# Side-chain replacements in a nanobody against a TonB-dependent receptor

The target is a TonB-dependent receptor from Vulcanimicrobium alpinum, possibly a single domain of it.

Target sequence: MVLMGAKGCENPNGQGVADFGSVTGRVVDAKSLQPIGAFTVAIGGQSRTVSPAQKGAFSVDKVPAGTQTLTIYAIGYQTYSLPGVVVQKDQTTVVPQDIGIVSTAPQ

Starting nanobody, numbered sequentially rather than by an antibody scheme: EVQLLESGGGLVQPGGSLRLSCAASGRTSSIDIMAWFRQAPGKERELVSEINRYGDANYADSVKGRFTISRDNSKNTLYLQMNSLKPEDTAVYYCNAKRFSRGAFIIYWGQGTLVTVSS

The two are predicted to dock like this:
Amino acid sequence: MVLMGAKGCENPNGQGVADFGSVTGRVVDAKSLQPIGAFTVAIGGQSRTVSPAQKGAFSVDKVPAGTQTLTIYAIGYQTYSLPGVVVQKDQTTVVPQDIGIVSTAPQ
Amino acid sequence: EVQLLESGGGLVQPGGSLRLSCAASGRTSSIDIMAWFRQAPGKERELVSEINRYGDANYADSVKGRFTISRDNSKNTLYLQMNSLKPEDTAVYYCNAKRFSRGAFIIYWGQGTLVTVSS
């Protein structure tokens, strides 16, 4: 009789192959420190276009759990990437400081 | 991370002087730019003065010649010497720090210190 250890005794979650969480934060212009217009946040295969009405605040849901890279893109700004964002099941990860992105002008 | 704590605010008569201090703690060696902002009642927050790590400073036109920003990197402390104060200088004054990281700035704010200039 072969006895297998308890490795894998934990129940898999019912959400397919990955657990999900949310990520929030705020983006501003690095020079003026004012909210920017529209921008895009991408993380863990999720993408959200944030309108000017959100005043720089973003929230991205259904992000796969694990260590993810957050990328911010806006027309007229240098692309910014933040590695090492840890996403946990059923939790919201907050990027705690405003991220001041840098204008590409002058070029 | 970085924590900023302002002090030195208070009530002063027109023509008087105050010196604001901002103590920085935490990851202070990576701070590139420090600044003073102010927000008067009913107005938007505005830049008063900023200073880089080399001591190069800029001032809002409304405070040039009256205010002097300085930075003591050995004490991780930012100062604002405010002379010839006017009623229109009444505001909450905020310390601000910008830390450069991976092509962007991470923005830190203090809690603010109130300056009231009144007879």

All structures and binding outcomes described here were predicted by computation, and none was measured.

## Step 1: I106→L + I107→A

The expectation from modeling was that I106→L + I107→A greatly weakened binding. In the starting binder's CDR3 loop, I106 lay against target Q97, while I107 packed against target L33, D98 and G100 and made a backbone hydrogen bond with D98. The variant had no reliable pose. Alanine probably left a hydrophobic gap, but the two replacements could not be judged separately, and neither was kept.

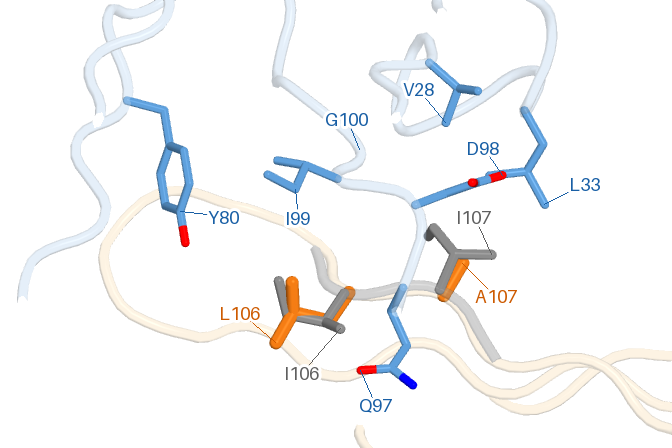
I106→L + I107→A laid onto the earlier pose near target L33, Q97 and D98, with old side chains gray, new ones orange and target residues blue. Here and below, any dashes link polar atoms that lie close in one sampled model; the text counts only contacts that most of the models share.

## Step 2: I107→T

With I107→T, predicted binding fell sharply. No dependable pose emerged, and the starting design stood. Threonine keeps isoleucine's branching but is shorter and carries a hydroxyl, so the surface beside target L33 appeared to need more nonpolar bulk.

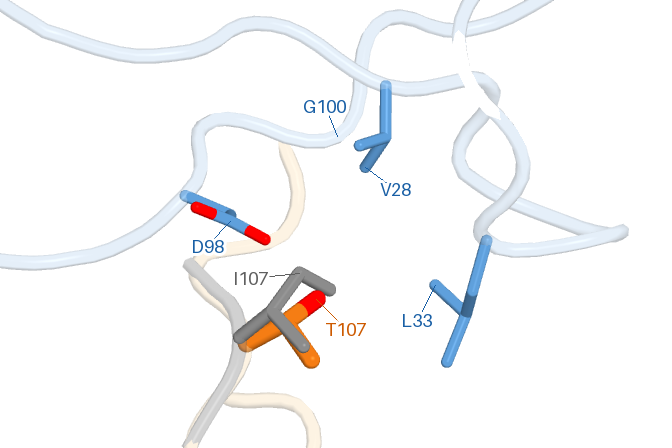
I107→T laid onto the earlier pose near target V28, L33, D98 and G100.

## Step 3: A104→L + F105→N

The computed verdict on A104→L + F105→N was much poorer binding. Binder A104 had rested on target Y80, and F105 had covered target A30 and V102 while pairing its backbone with G100. The variant could not be placed with confidence and was dropped. Crowding by leucine, loss of the aromatic ring, or both could have been responsible.

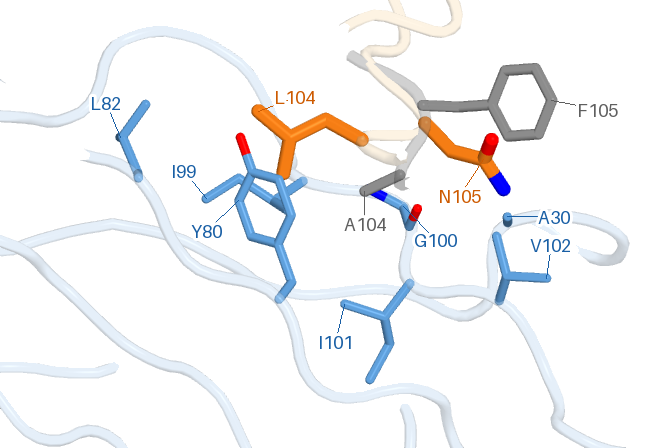
A104→L + F105→N laid onto the earlier pose near target A30, Y80, G100 and V102.

## Step 4: S101→K + Y108→R

When S101→K + Y108→R was modeled, the complex was strongly destabilized. Binder S101 had only grazed target Y80, whereas Y108 had packed against target Q97. With long, positively charged side chains at both CDR3 positions, the binding geometry became uncertain. The pair was discarded without showing which mattered more.

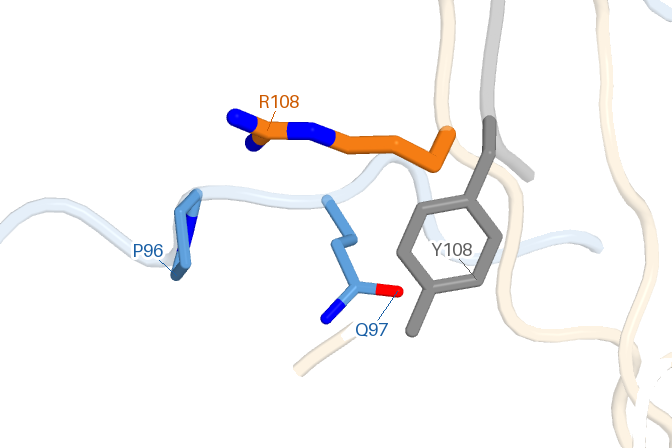
Y108→R beside target P96 and Q97.

## Step 5: Y108→Q

Y108→Q was expected to weaken binding greatly. The glutamine formed a hydrogen bond to target Q97 in place of the tyrosine's packing. An exposed hydrogen bond competes with water and may have been poor compensation for a broad aromatic face. Loss of that face could also have contributed in step 4. The starting design remained the best design so far.

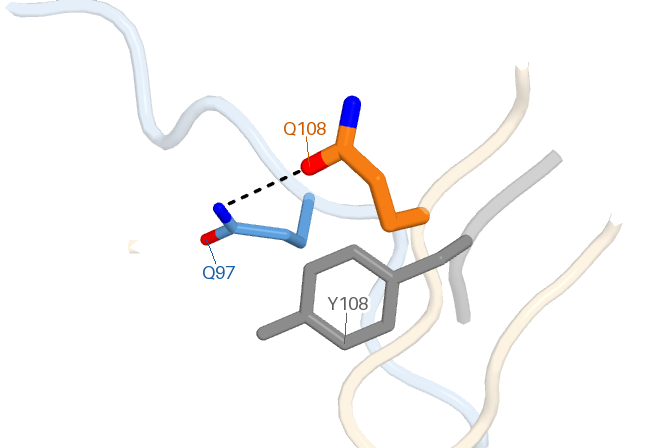
Y108→Q beside target Q97.

## Step 6: S101→G + A104→I

Predicted binding went down steeply with S101→G + A104→I. The pair altered both binder residues' contacts with target Y80, slight for serine and closer for alanine, and no trustworthy pose resulted. Glycine may have loosened the loop, or isoleucine may have been too bulky, as leucine perhaps was in step 3. Neither was retained.

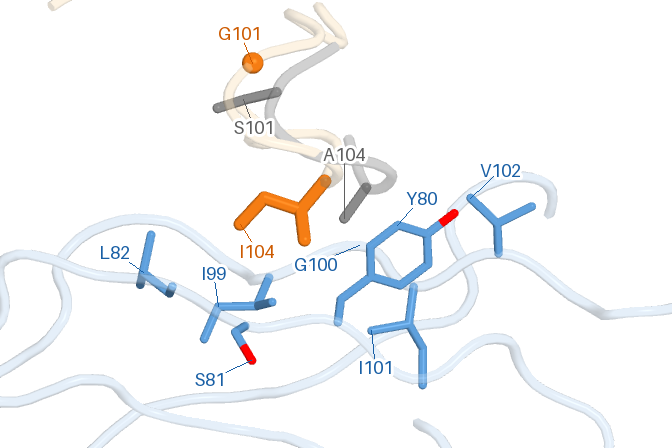
S101→G + A104→I near target Y80, L82 and I99.

## Step 7: F105→Y

For F105→Y, the predicted verdict was improved binding. Tyrosine preserved the packing against target A30 and V102 and the backbone bond with target G100. Elsewhere, binder K98, already bonded to the backbone of target A30, gained a hydrogen bond to that of K31, while framework W109 lost its contact with target L33.

The added hydroxyl had no evident partner, so the benefit may have come from a small shift in how the loop sat. This variant became the best design so far.

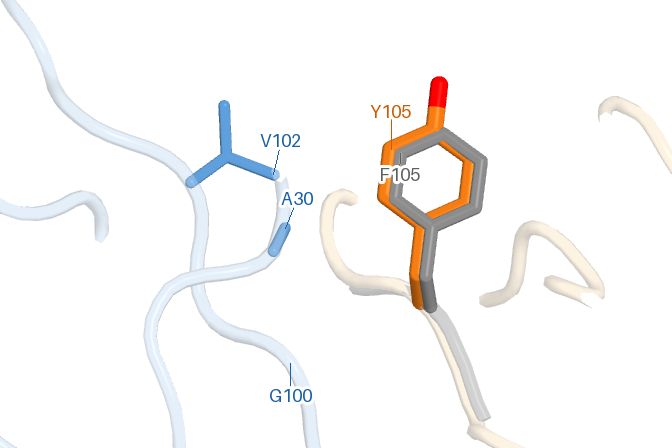
F105→Y against target A30, G100 and V102.

## Step 8: K98→P + G103→M

Modeling K98→P + G103→M gave a far less stable complex. Binder K98, in CDR3, had bonded to the backbone of target A30 and K31 and packed against L33, while G103 had merely brushed target Q78 and V102. The variant found no convincing pose and was set aside. Proline cannot donate hydrogen bonds and constrains the backbone, making it a plausible cause, although methionine was not cleared.

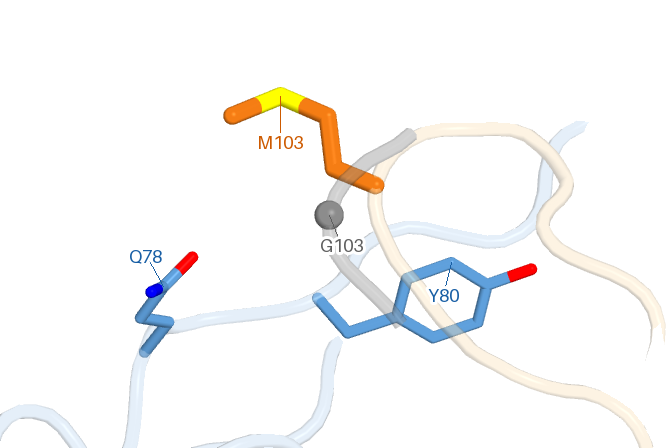
G103→M laid onto the earlier pose near target Q78 and Y80.

## Step 9: I106→E

The prediction for I106→E was much weaker binding. Glutamate still packed against target Q97, as isoleucine had, so the contacts did not explain the loss. A negative charge near target D98 may have been unfavorable, or isoleucine may have better supported the extended backbone. I106 stayed.

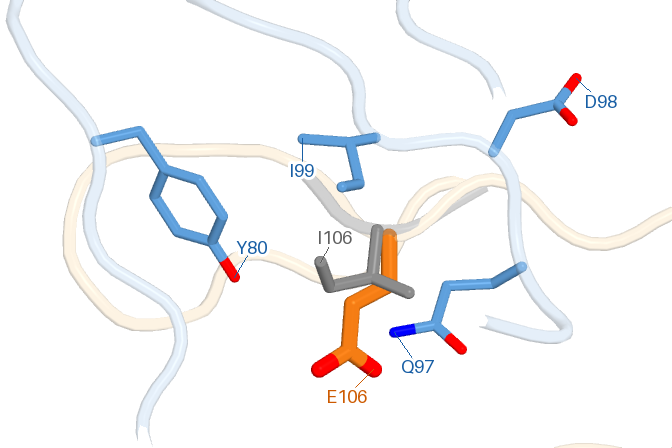
I106→E near target Y80, Q97, D98 and I99.

## Step 10: G103→L

With G103→L, predicted binding stayed about where it was. Like glycine, leucine made only glancing contact with target Q78 and V102, although binder W109 regained its packing on target L33. The position seemed to have room for bulk but little to gain from it, which shifted suspicion in step 8 toward the proline. Leucine was not carried forward.

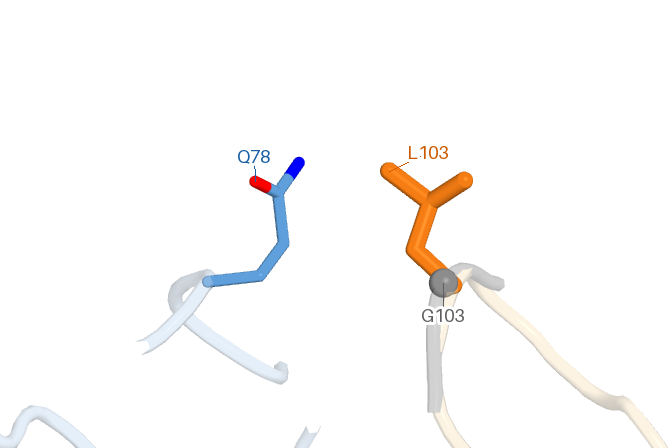
G103→L beside target Q78.

## Step 11: S101→P + G103→R

The computed verdict on S101→P + G103→R was a large loss of binding. The original binder residues had only skimmed the target, S101 at Y80 and G103 at Q78 and V102, yet the variant had no reliable pose. A distorted loop or a poorly placed charge could have accounted for this, and the pair was dropped.

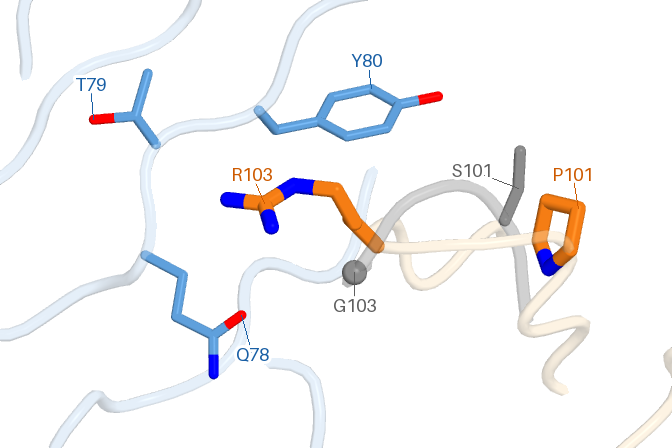
S101→P + G103→R laid onto the earlier pose near target Q78, T79 and Y80.

## Step 12: G103→R

When G103→R was modeled alone, the stability of the complex was essentially unaffected. Arginine replaced glycine's faint contacts with a hydrogen bond to target Q78, and binder W109 again reached target L33, without net benefit. Since arginine was tolerated, the loss in step 11 probably arose from P101, alone or in combination with it. The F105→Y variant remained the best design so far.

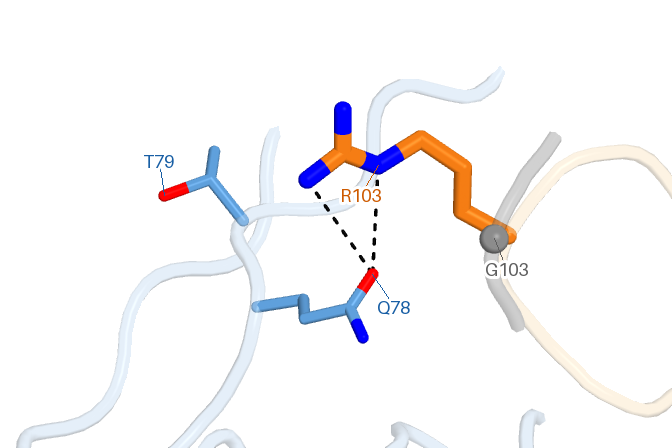
G103→R beside target Q78 and T79.

## Step 13: K98→R + F100→L

K98→R + F100→L was expected to strengthen binding. Arginine maintained lysine's hydrogen bonds to the backbone of target A30 and K31 and its packing on L33. Neither phenylalanine nor leucine at binder position 100, also in CDR3, touched the target consistently. Binder W109 returned to target L33, but it had also done so in steps 10 and 12 without a gain.

Arginine's flat guanidinium group may have suited the backbone carbonyls better, or leucine may have helped the loop settle. The credit could not be divided, and both joined Y105 in the best design so far.

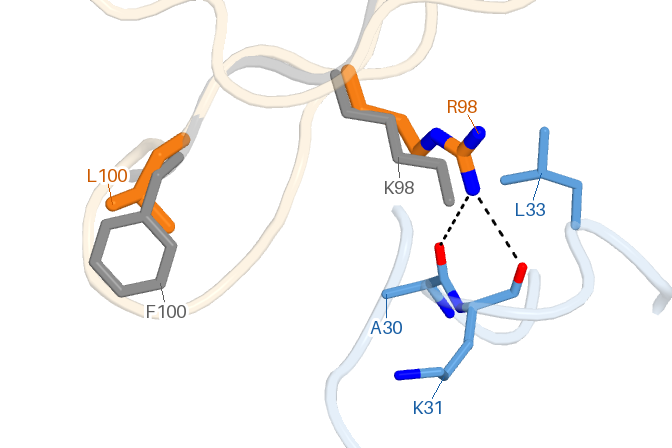
K98→R + F100→L near target A30, K31 and L33.

## Step 14: A104→P + I107→R

Predicted binding dropped a long way with A104→P + I107→R. Binder A104 had packed on target Y80, and I107 on target L33, D98 and G100, but the variant's placement was uncertain. A charged group on the nonpolar site was a likely liability, in keeping with step 2, though proline could also have bent the loop. Neither was kept.

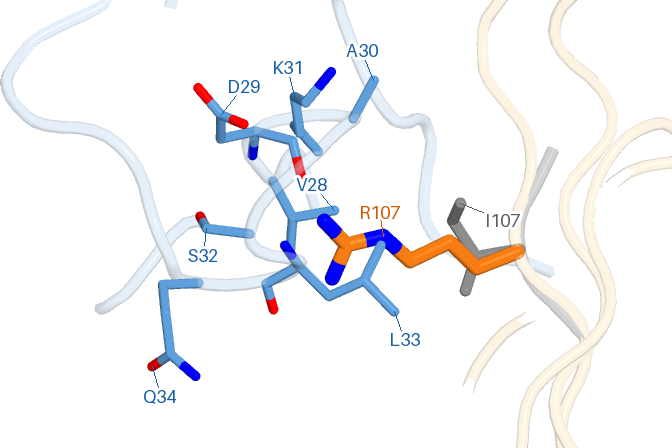
I107→R laid onto the earlier pose near target V28, A30 and L33.

## Step 15: R98→Y

For R98→Y, the modeled verdict was far worse binding. No dependable pose remained, so arginine was retained. Lysine and arginine both offer a flexible stem to lie along target L33 and a charged tip to bond with the backbone of A30 and K31. A rigid, neutral ring apparently could not fill both roles.

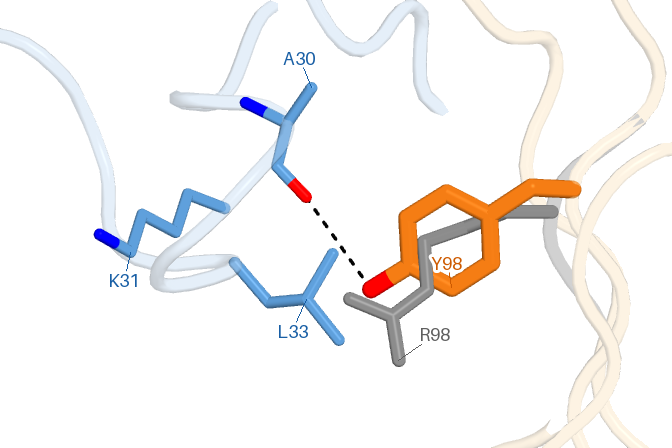
R98→Y near target A30, K31 and L33.

## Step 16: S101→T

Modeling S101→T destabilized the complex, though less severely than the earlier setbacks. Threonine grazed target Y80 just as serine had, so the contacts offered no explanation. Branching next to the backbone may have disfavored the loop's bound shape. The replacement was not adopted.

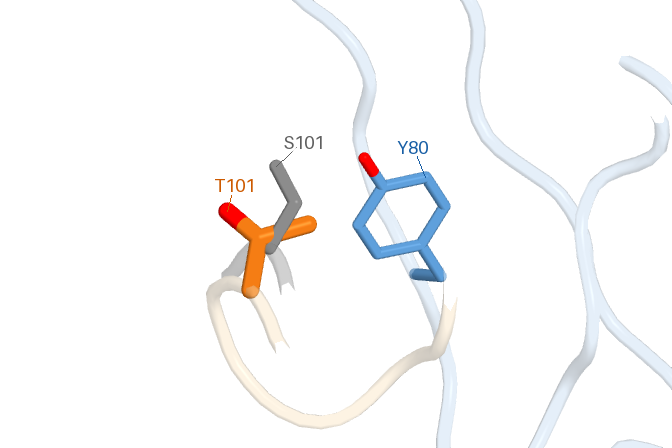
S101→T beside target Y80.

## Step 17: R98→S + S101→G

The expectation for R98→S + S101→G was greatly weakened binding. The variant could not be positioned reliably and was discarded. Serine was probably too short to take over arginine's contacts with target A30, K31 and L33. However, glycine in place of the serine near target Y80 had also featured in step 6 and could have shared the blame.

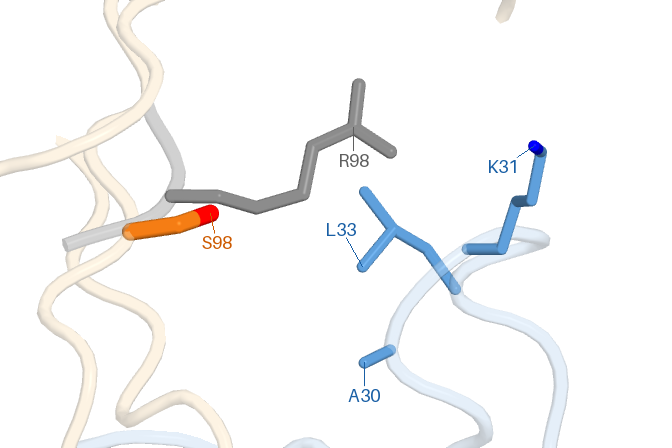
R98→S near target A30, K31 and L33.

## Step 18: S101→D + G103→N

With S101→D + G103→N, predicted binding went up. Where serine had scarcely reached target Y80, aspartate packed against it and formed a hydrogen bond. Asparagine exchanged glycine's light touch on target Q78 and V102 for a hydrogen bond to the backbone of target T79.

Short polar side chains are common in turns and may have anchored this one with little loss of freedom. Neither replacement was tested alone, so the gain belonged to the pair, and both were kept.

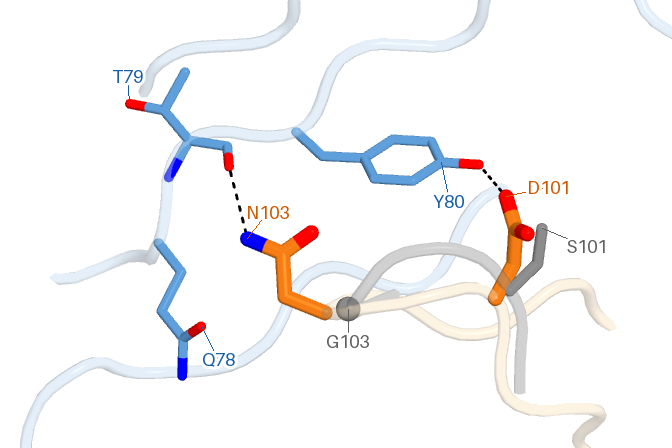
S101→D + G103→N near target Q78, T79 and Y80.

## The final design and the target's preferences

The best design overall carried K98→R + F100→L + S101→D + G103→N + F105→Y. It had a confidently modeled interface and was predicted to bind far better than the starting nanobody.

Final sequence: EVQLLESGGGLVQPGGSLRLSCAASGRTSSIDIMAWFRQAPGKERELVSEINRYGDANYADSVKGRFTISRDNSKNTLYLQMNSLKPEDTAVYYCNARRLDRNAYIIYWGQGTLVTVSS

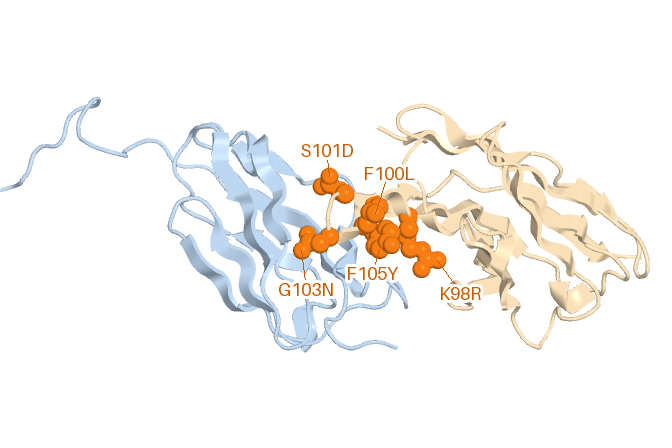
The whole final complex, with the target pale blue, the binder pale orange and side chains that differ from the start as orange spheres.

The predictions favored an extended CDR3 segment whose backbone paired with target G100 and D98 through binder positions 105 and 107. Position 105 suited an aromatic ring over target A30 and V102, preferably tyrosine. Position 107 suited isoleucine against target L33, which framework F37 and W109 also covered. Binder I106 and Y108 were best left packing on target Q97, and position 98 called for a long, basic donor to the backbone of target A30 and K31.

Around target T79 and Y80, the predictions favored binder D101 and N103 together, with the unchanged R102 bonded to the backbone of target S81. Alanine appeared the safest choice at binder position 104, although its alternatives were tried only in pairs.

The modeled results argued against polar replacements at binder positions 106 to 108, tyrosine at 98 and threonine at 101, and, less directly, against introducing proline into CDR3. A new hydrogen bond was not enough in itself: the favored designs added polar contacts while preserving the hydrophobic and aromatic packing at the center of the interface.